The target is a type II toxin-antitoxin system YafQ family toxin from Prevotellaceae.

Target sequence: MELKVTTQFKKDLKRYKHHVNLMNSLEIVLCRLQEEGEVAPEYLPHPLRGDYKDCMECHVMDDFLLIWFDKSEPVIKLLRLGSHAELFGKGKKK

Starting antibody Fv, numbered sequentially along each chain (H: heavy, L: light; unprefixed residues are the target's): VH: EVQLVQSGAEVKKPGASVKVSCKASGYTFTKFLIYWVRQAPGQGLEWIGEINPKSGKANFNEKFKSRATLTVDTSTSTAYLELSSLRSEDTAVYYCARGSYFKYWGQGTLVTVSS VL: DIQMTQSPSSLSASVGDRVTITCKASQNIYFYFAWFQQKPGKAPKGLIYSASRLQSGVPSRFSGSGSGTDFTLTISSLQPEDFATYYCQQNYDEPYTFGQGTKVEIK

This is the structural model for those sequences.
């Protein structure tokens, strides 16, 4: 699979570039996603609904989530990286 | 065995167009992007763009966007690069490469632009 | 555009030498980085992808390290077939860009 970094994902990365544990975990997750087209089960991957139709989510670590769009094979578009509150806001569901 | 076989060398005059073909074999053509890269004599590598053979969607280096066209023919597993309004600085070896880490490359096509 | 700057531009080495080539990105590209080998008259060949991962069929004397902006290719014991030009590449942001190359020559 070919991972494509979106504009918003770049902004999310910049926000967390100094979070060493998150960046290390993200690298592991992204490498597996690139090589296998899926993340390891321990990262709890699942499909999203609503505003994120056709997207997948996983838990990179703690409360940090990765969101990607996988309906453009052979391309996977990386959409978001952030905390649950940051990505979904107050009163929003995943 | 994965192979990318390109069309033969071309000699063109300034202002002309060239169309380079890249025939893929040994894998499912629509499962990987096709990249196009060029190398001027004695110079480094320059990414021209890419095409998704499943959707036909192409992305370009802005430098080439106005003059380059990328297409595919899935029935023949062939990708095409067309470059128009040729200049002498377009003289280069043009490569196709398969996505997923640029592991497989075509043999290259020399395009010479001279008056 | 993300600039990729290699050092050195060329080097001379003997068979058995440990060779180190560096590449610096003009901005953080995380691990979206690759190394390529090219011999005269041939297409480039992938060596390292995702900064540190060996392409299949590449000898274990090749290794890659680094992340962010600073990356290194190491050949632990140079062999006769390793005399070539080496290119780094970022694939973080379009246009994908290559370093200017490092020529490794026989001493």
């Amino acid at each position: 699979m070919e991972l494509k970094v979106t504009t918003q994902f770049k902004k999310d990365l910049k926000r967390y570039k100094h979070h060493v544990n998150l960046m290390n975990s993200l690298e592991i997750v992204l490498c597996r996603l690139q090589e296998e087209g899926e993340v390891a089960p321990e990262y709890l991957p699942h499909p999203l609904r609503g505003d994120y139709k056709d997207c997948m989510e996983c838990h990179v670590m703690d409360d940090f989530l990765l969101i990607w769009f996988d309906k453009s094979e052979p391309v996977i578009k990386l959409l978001r990286l952030g905390s649950h509150a940051e990505l979904f806001g107050k009163g929003k569901k995943k | 065995e994965v192979q990318l076989v390109q069309s033969g060398a071309e000699v063109k005059k300034p202002g002309a167009s060239v169309k380079v073909s890249c025939k893929a074999s040994g894998y499912t053509f629509t499962k990987f992007l096709i990249y196009w890269v060029r190398q001027a004599p004695g110079q480094g590598l320059e990414w021209i763009g890419e095409i998704n053979p499943k959707s036909g969607k192409a992305n370009f280096n802005e430098k080439f966007k106005s003059r380059a066209t990328l297409t595919v023919d899935t029935s023949t597993s062939t990708a095409y690069l067309e470059l128009s309004s040729l200049r002498s600085e377009d003289t280069a070896v043009y490569y196709c490469a398969r996505g997923s880490y640029f592991k497989y490359w075509g043999q290259g096509t020399l395009v010479t632009v001279s008056s | 555009d993300i600039q990729m700057t290699q050092s050195p531009s060329s080097l001379s080495a003997s068979v058995g030498d440990r060779v180190t080539i560096t590449c610096k990105a003009s901005q953080n590209i995380y691990f979206y980085f690759a190394w390529f080998q090219q011999k005269p008259g041939k297409a480039p060949k992938g060596l390292i992808y995702s900064a540190s991962r060996l392409q299949s069929g590449v000898p274990s004397r090749f290794s890659g390290s680094g992340s962010g902006t600073d990356f290194t290719l190491t050949i632990s014991s140079l062999q006769p077939e390793d005399f070539a030009t080496y290119y780094c590449q970022q694939n973080y942001d379009e246009p994908y860009t290559f370093g200017q190359g490092t020529k490794v020559e026989i001493k």

All structures and effects on binding here come from computer prediction, and none has been measured.

The first mutant is L:Y32H/L:Y92T. L:Y32 in CDR-L1 rests against V5, and L:Y92 in CDR-L3 covers V5, K10 and L13. The substitutions reduce predicted affinity relative to the starting design, which remains the running best. The histidine hydrogen-bonds to the backbone of target residue L3, but the threonine only grazes V5. Smaller, more polar side chains probably cover this hydrophobic patch poorly.

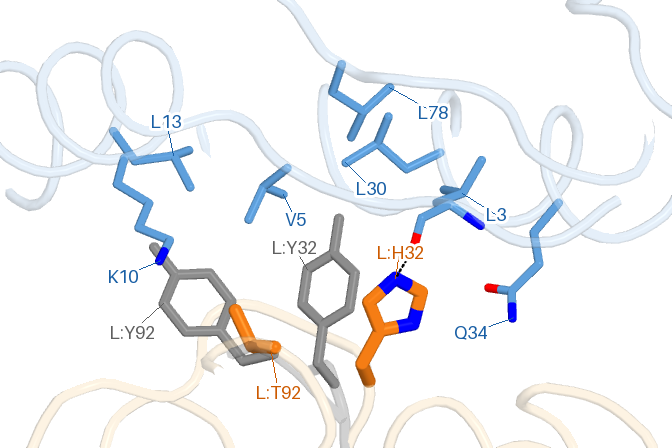
L:Y32H/L:Y92T near V5, K10 and L13, with old side chains gray, new ones orange and target residues blue. Dashes in these pictures mark polar contacts in a single prediction; the description keeps to bonds found in a majority of the models.

Next is H:F32N/L:I29V/L:Y92F. H:F32 skims P74, L:I29 has no consistent contact, and L:Y92 lies over V5, K10 and L13. Predicted binding surpasses that of the running best, so all three mutations carry forward. Their contacts are essentially unchanged, and a salt bridge from L:E94 to K4 drops out, so the gain has no evident explanation. Position L:92 does appear to manage without its hydroxyl.

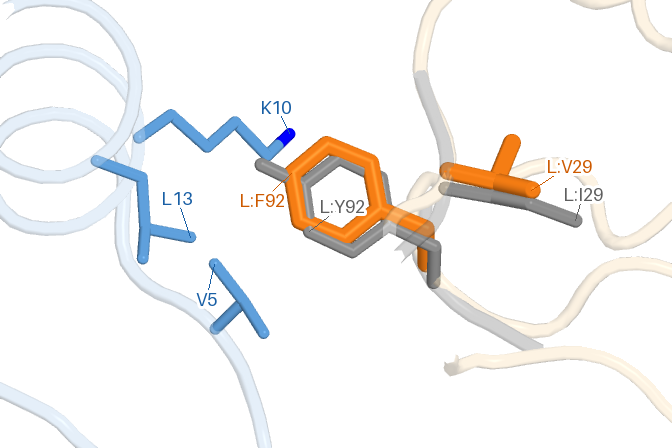
L:Y92F and L:I29V, shown with V5, K10 and L13.

L:Y30 touches L13 and M23 and hydrogen-bonds to the K14 backbone, while L:D93 lies against K10 and forms a salt bridge with it. Consider L:Y30F/L:D93I, which tends to worsen binding in the model. The phenylalanine contacts L13, K14 and K17, and the isoleucine still meets K10. Neither can make its predecessor's polar bond, which is the likely cost.

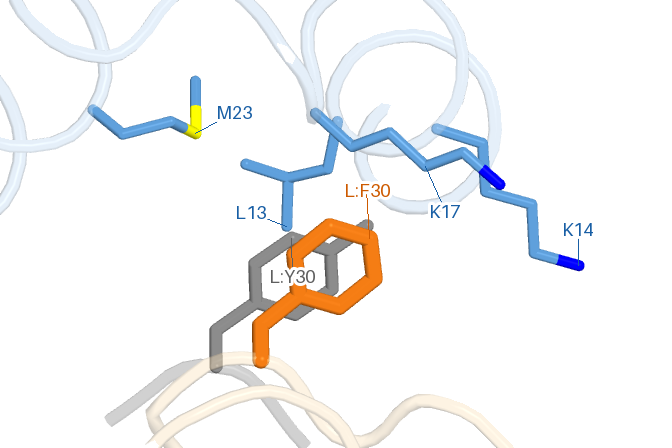
L:Y30F beside L13, K14, K17 and M23.

H:N52I/L:D93Q changes a CDR-H2 asparagine that brushes S72 through V75, along with the aspartate paired with K10. If tested, it should come out far behind the running best. The isoleucine settles against V75, and the glutamine hydrogen-bonds to K10. Losing the charge pair may hurt, as may placing a branched hydrophobe beside a partly polar loop.

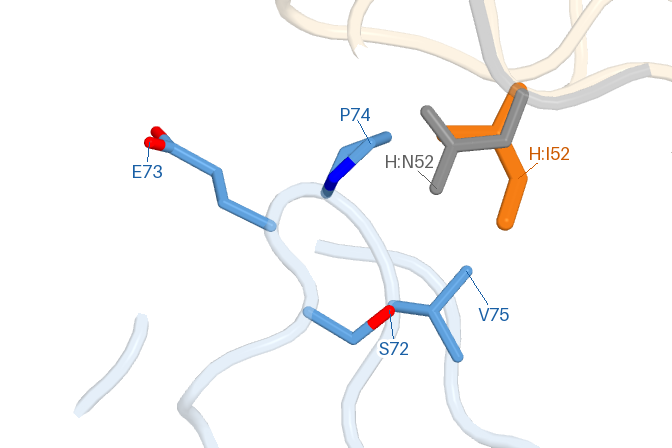
H:N52I beside S72, E73, P74 and V75.

In H:L33D/H:Y101E/L:S50V, the original CDR-H1 leucine nestles against E2, P74 and V75, the CDR-H3 tyrosine leans on Q34, and the CDR-L2 serine lightly meets E27, C31 and Q34. This is a large predicted loss for binding. The mutant cannot be placed reliably, so its contacts are unknown. Plausibly, the added carboxylates are unwelcome near E2 and the nonpolar P74 and V75.

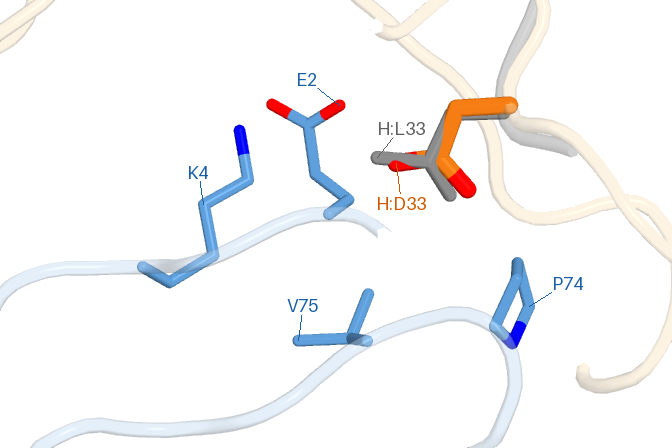
H:L33D laid onto the earlier design's pose, with E2, K4, P74 and V75.

H:L33Y/L:F31I alters the same leucine and a CDR-L1 phenylalanine that lies against E27 and L30. The substitutions sharply reduce predicted affinity. The tyrosine keeps P74 and V75 but trades E2 for K4, and the isoleucine retains only E27. New hydrogen bonds elsewhere do not compensate, which suggests that the fit against E2 or L30 matters more.

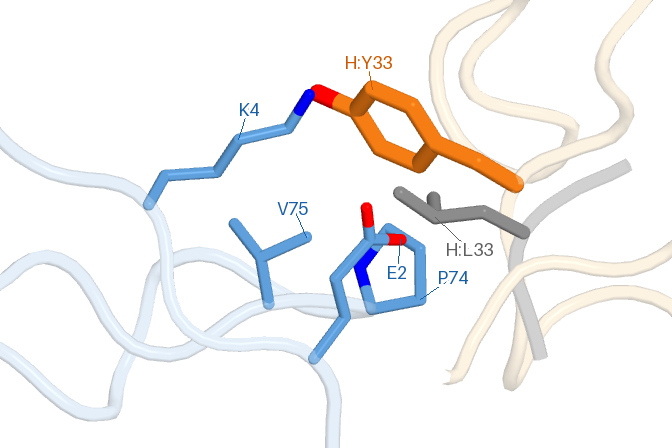
H:L33Y among E2, K4, P74 and V75.

H:L33W/L:Y96Q again replaces the leucine at E2, P74 and V75, this time with the CDR-L3 tyrosine that hydrogen-bonds to K4. Modelled binding trails that of the running best. Tryptophan keeps the leucine's partners, whereas glutamine makes no lasting contact. The missing bond to K4 is a reasonable suspect, though the indole's bulk could contribute.

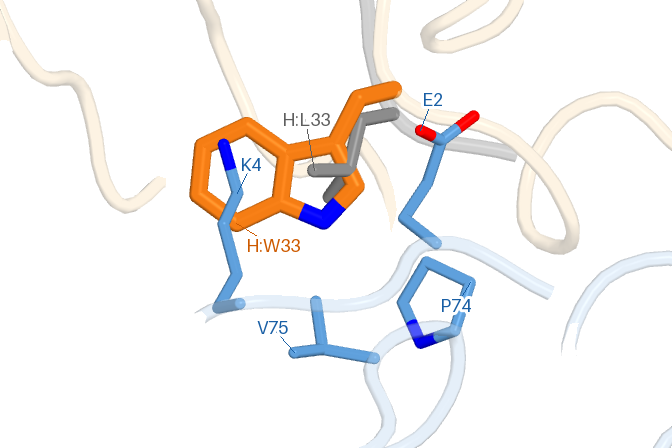
H:L33W among E2, K4, P74 and V75.

Besides H:L33 at that site, H:E50 forms a salt bridge with K4, and L:R53 rests on C31. Consider H:L33R/H:E50G/L:R53M, which is expected to worsen binding greatly. No dependable binding geometry emerges. Removing the acidic partner of K4 while adding a positive charge nearby may leave that lysine in repulsive surroundings.

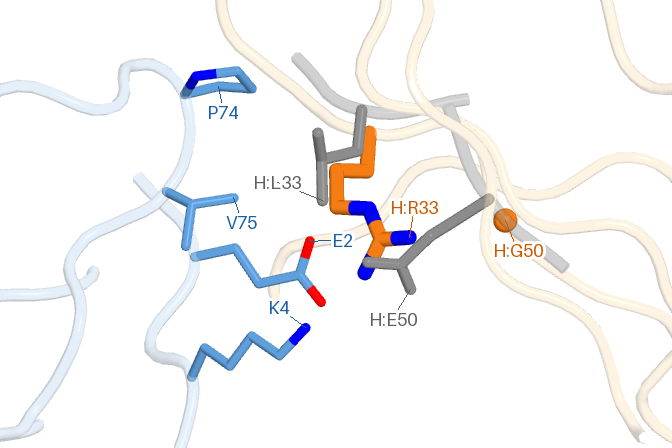
H:L33R/H:E50G with E2, K4, P74 and V75.

The next mutant is H:K54Y/H:S100G. H:K54 forms a salt bridge with E73, and H:S100 hydrogen-bonds to E2 through both backbone and side chain. If tested, it should finish behind the running best. The tyrosine hardly reaches E73, and the glycine keeps only the backbone bond. Each gives up a polar interaction with a target glutamate, and either could account for the decline.

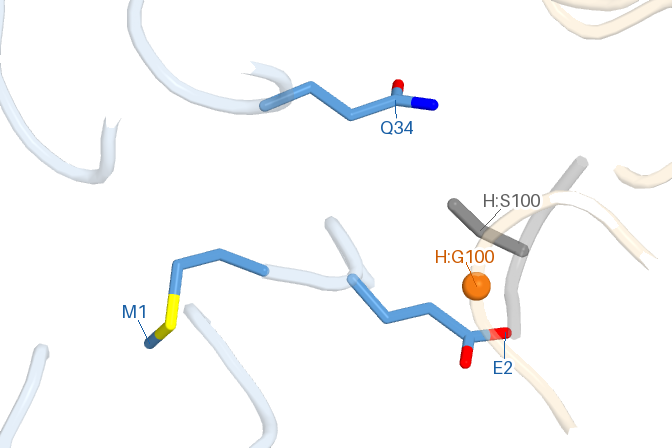
H:S100G beside M1, E2 and Q34.

L:F33L/L:N91A changes residues in CDR-L1 and CDR-L3 that have no persistent contact with the target. It is a predicted gain for binding and becomes the running best. The new side chains also stay clear of the target, but H:N32 and the H:L33 backbone now hydrogen-bond to E2, and L:F31 reaches L26. The effect seems indirect, perhaps because smaller supporting residues let the loops settle differently.

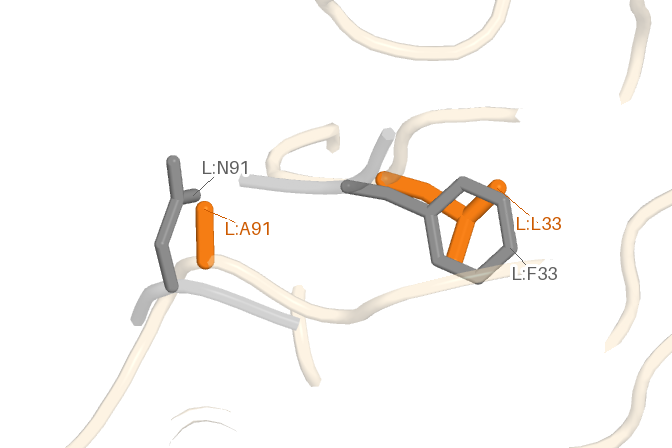
L:F33L/L:N91A, with no target residue close enough to be drawn.

L:Y32W/L:D93E replaces the tyrosine against V5 and the aspartate paired with K10. The substitutions enhance predicted affinity, and both carry forward. Tryptophan spans V5, L13 and L30, while glutamate preserves the salt bridge. H:S100 also gains contacts with M1 and Q34. Fuller coverage of the hydrophobic patch is an attractive explanation, consistent with the earlier histidine mutant, although the glutamate may share the credit.

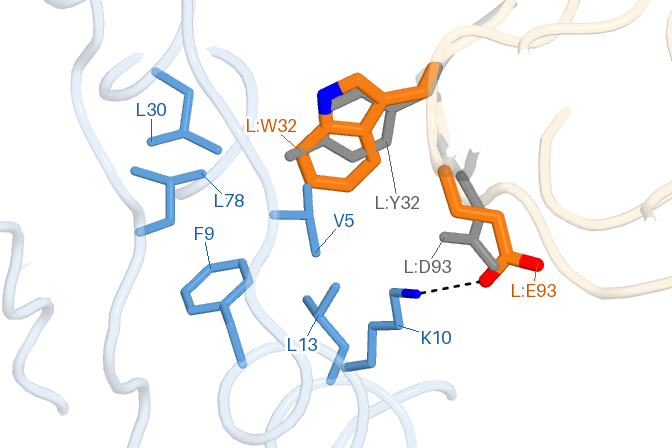
L:Y32W/L:D93E with V5, F9, K10, L13, L30 and L78.

H:E50R/H:K54N/L:R53S changes residues that form salt bridges with K4, E73 and E27, respectively, with L:R53 also touching C31. Computed binding falls short of the running best. The new arginine sits near the like-charged K4, the asparagine bonds to the E73 backbone, and the serine loses touch with the target. Weaker charge complementarity is the likely reason.

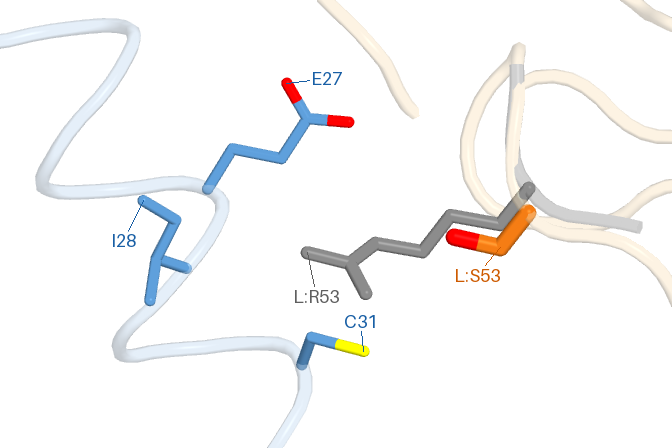
L:R53S near E27, I28 and C31.

L:N28 just reaches K17, L:F31 lies across L26, E27 and L30, and L:R53 engages E27 and C31. Consider L:N28D/L:F31Y/L:R53L, which tends to weaken modelled binding. The aspartate gains a salt bridge with K17, but the tyrosine keeps only E27 and the leucine merely skims C31. The lost helix packing and E27 pairing probably outweigh the new bridge.

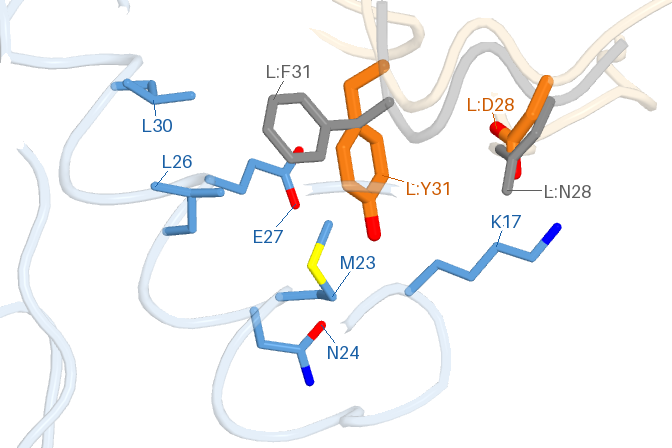
L:F31Y and L:N28D with K17, M23, N24, L26, E27 and L30.

In L:Y30E/L:Y49S, the first tyrosine contacts L13, K17 and the K14 backbone, and the second, a framework residue, hydrogen-bonds to E35. If tested, the mutant should land far behind the running best. The glutamate touches only L13, the serine makes no regular contact, and H:S100 loses several interactions. Both tyrosines seem useful for combining reach with a hydroxyl, and a negative charge near the lysines appears to be no substitute.

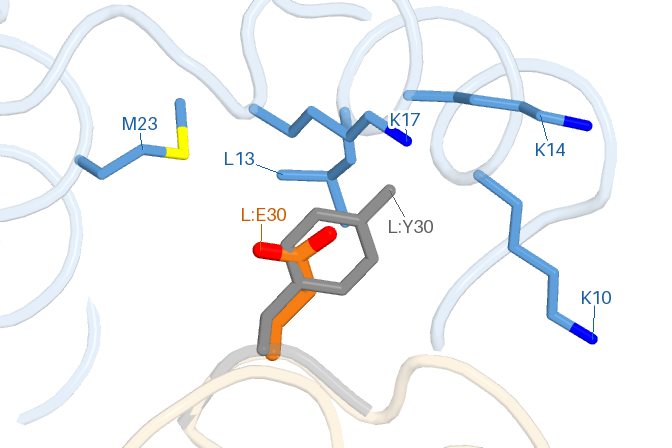
L:Y30E with K10, L13, K14, K17 and M23.

H:L33K/L:S50W replaces the leucine against E2, P74 and V75 and a serine now hydrogen-bonded to E27. It is a large predicted loss for binding. The tryptophan spreads over target residues L3, E27, L30 and C31, but the lysine lets go of P74, and the bridge from H:E50 to K4 disappears. The lysine may compete for H:E50, or the bulky ring may shift the interface.

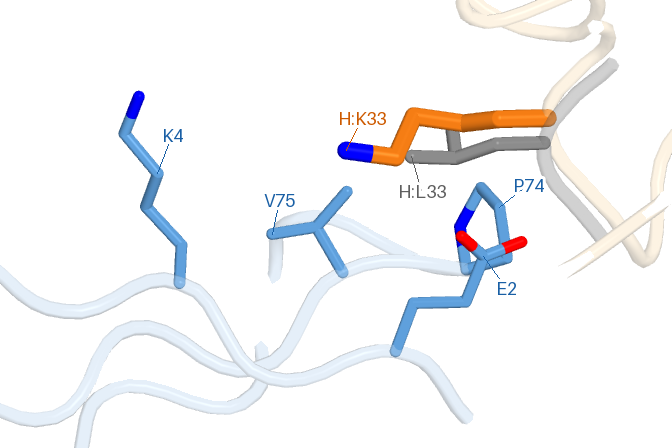
H:L33K among E2, K4, P74 and V75.

H:L33Y/L:F31V/L:F92K changes the leucine at E2, P74 and V75, the ring on L26, E27 and L30, and the ring on V5, K10 and L13. The substitutions greatly reduce predicted affinity. The model finds no trustworthy arrangement for the complex. Disturbing these hydrophobic anchors together, with a lysine introduced near K10, is probably too disruptive.

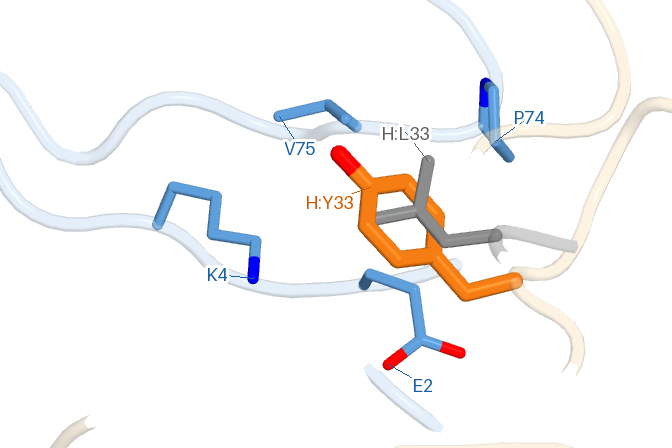
H:L33Y with E2, K4, P74 and V75.

The overall best design carries H:F32N/L:I29V/L:Y32W/L:F33L/L:N91A/L:Y92F/L:D93E. It is predicted to bind far better than the start, with a confidently modelled interface.

Final sequence: VH: EVQLVQSGAEVKKPGASVKVSCKASGYTFTKNLIYWVRQAPGQGLEWIGEINPKSGKANFNEKFKSRATLTVDTSTSTAYLELSSLRSEDTAVYYCARGSYFKYWGQGTLVTVSS VL: DIQMTQSPSSLSASVGDRVTITCKASQNVYFWLAWFQQKPGKAPKGLIYSASRLQSGVPSRFSGSGSGTDFTLTISSLQPEDFATYYCQQAFEEPYTFGQGTKVEIK

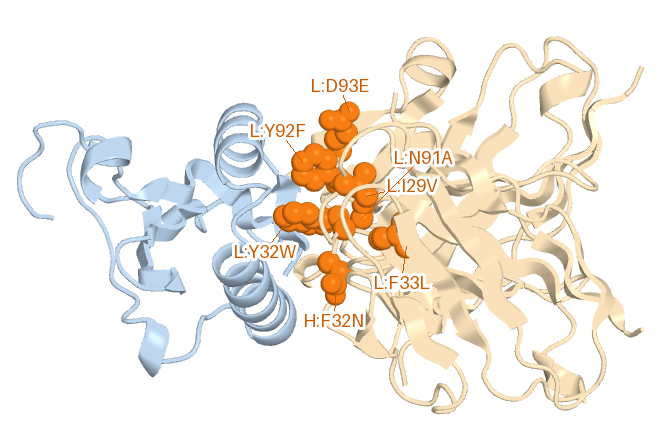
The final complex, with the target pale blue, the binder pale orange and side chains that differ from the start as orange spheres.

For this target, the predictions favor aromatic coverage of the patch formed by V5, L13, L26 and L30, using phenylalanine at L:31 and L:92 and tryptophan at L:32. Tyrosine suits L:30, where it also bonds to the K14 backbone. They favor leucine at H:33 against E2, P74 and V75, since every mutant replacing it fares worse, though always alongside other mutations.

Around these anchors, the favored charges complement the target: acids at H:50 and L:94 for K4, an acid at L:93 for K10, lysine at H:54 for E73, and arginine at L:53 for E27. Hydrogen-bonding side chains complete the interface, with H:N32, H:Y35 and H:S100 serving E2, L:Y96 serving K4, L:S50 serving E27 and L:Y49 serving E35. Smaller supporting residues at L:33 and L:91 help as a pair. The predictions argue against charge at H:33, positive residues facing K4 or K10, shrinking the aromatic anchors, and giving up established polar bonds for extra hydrophobic contact.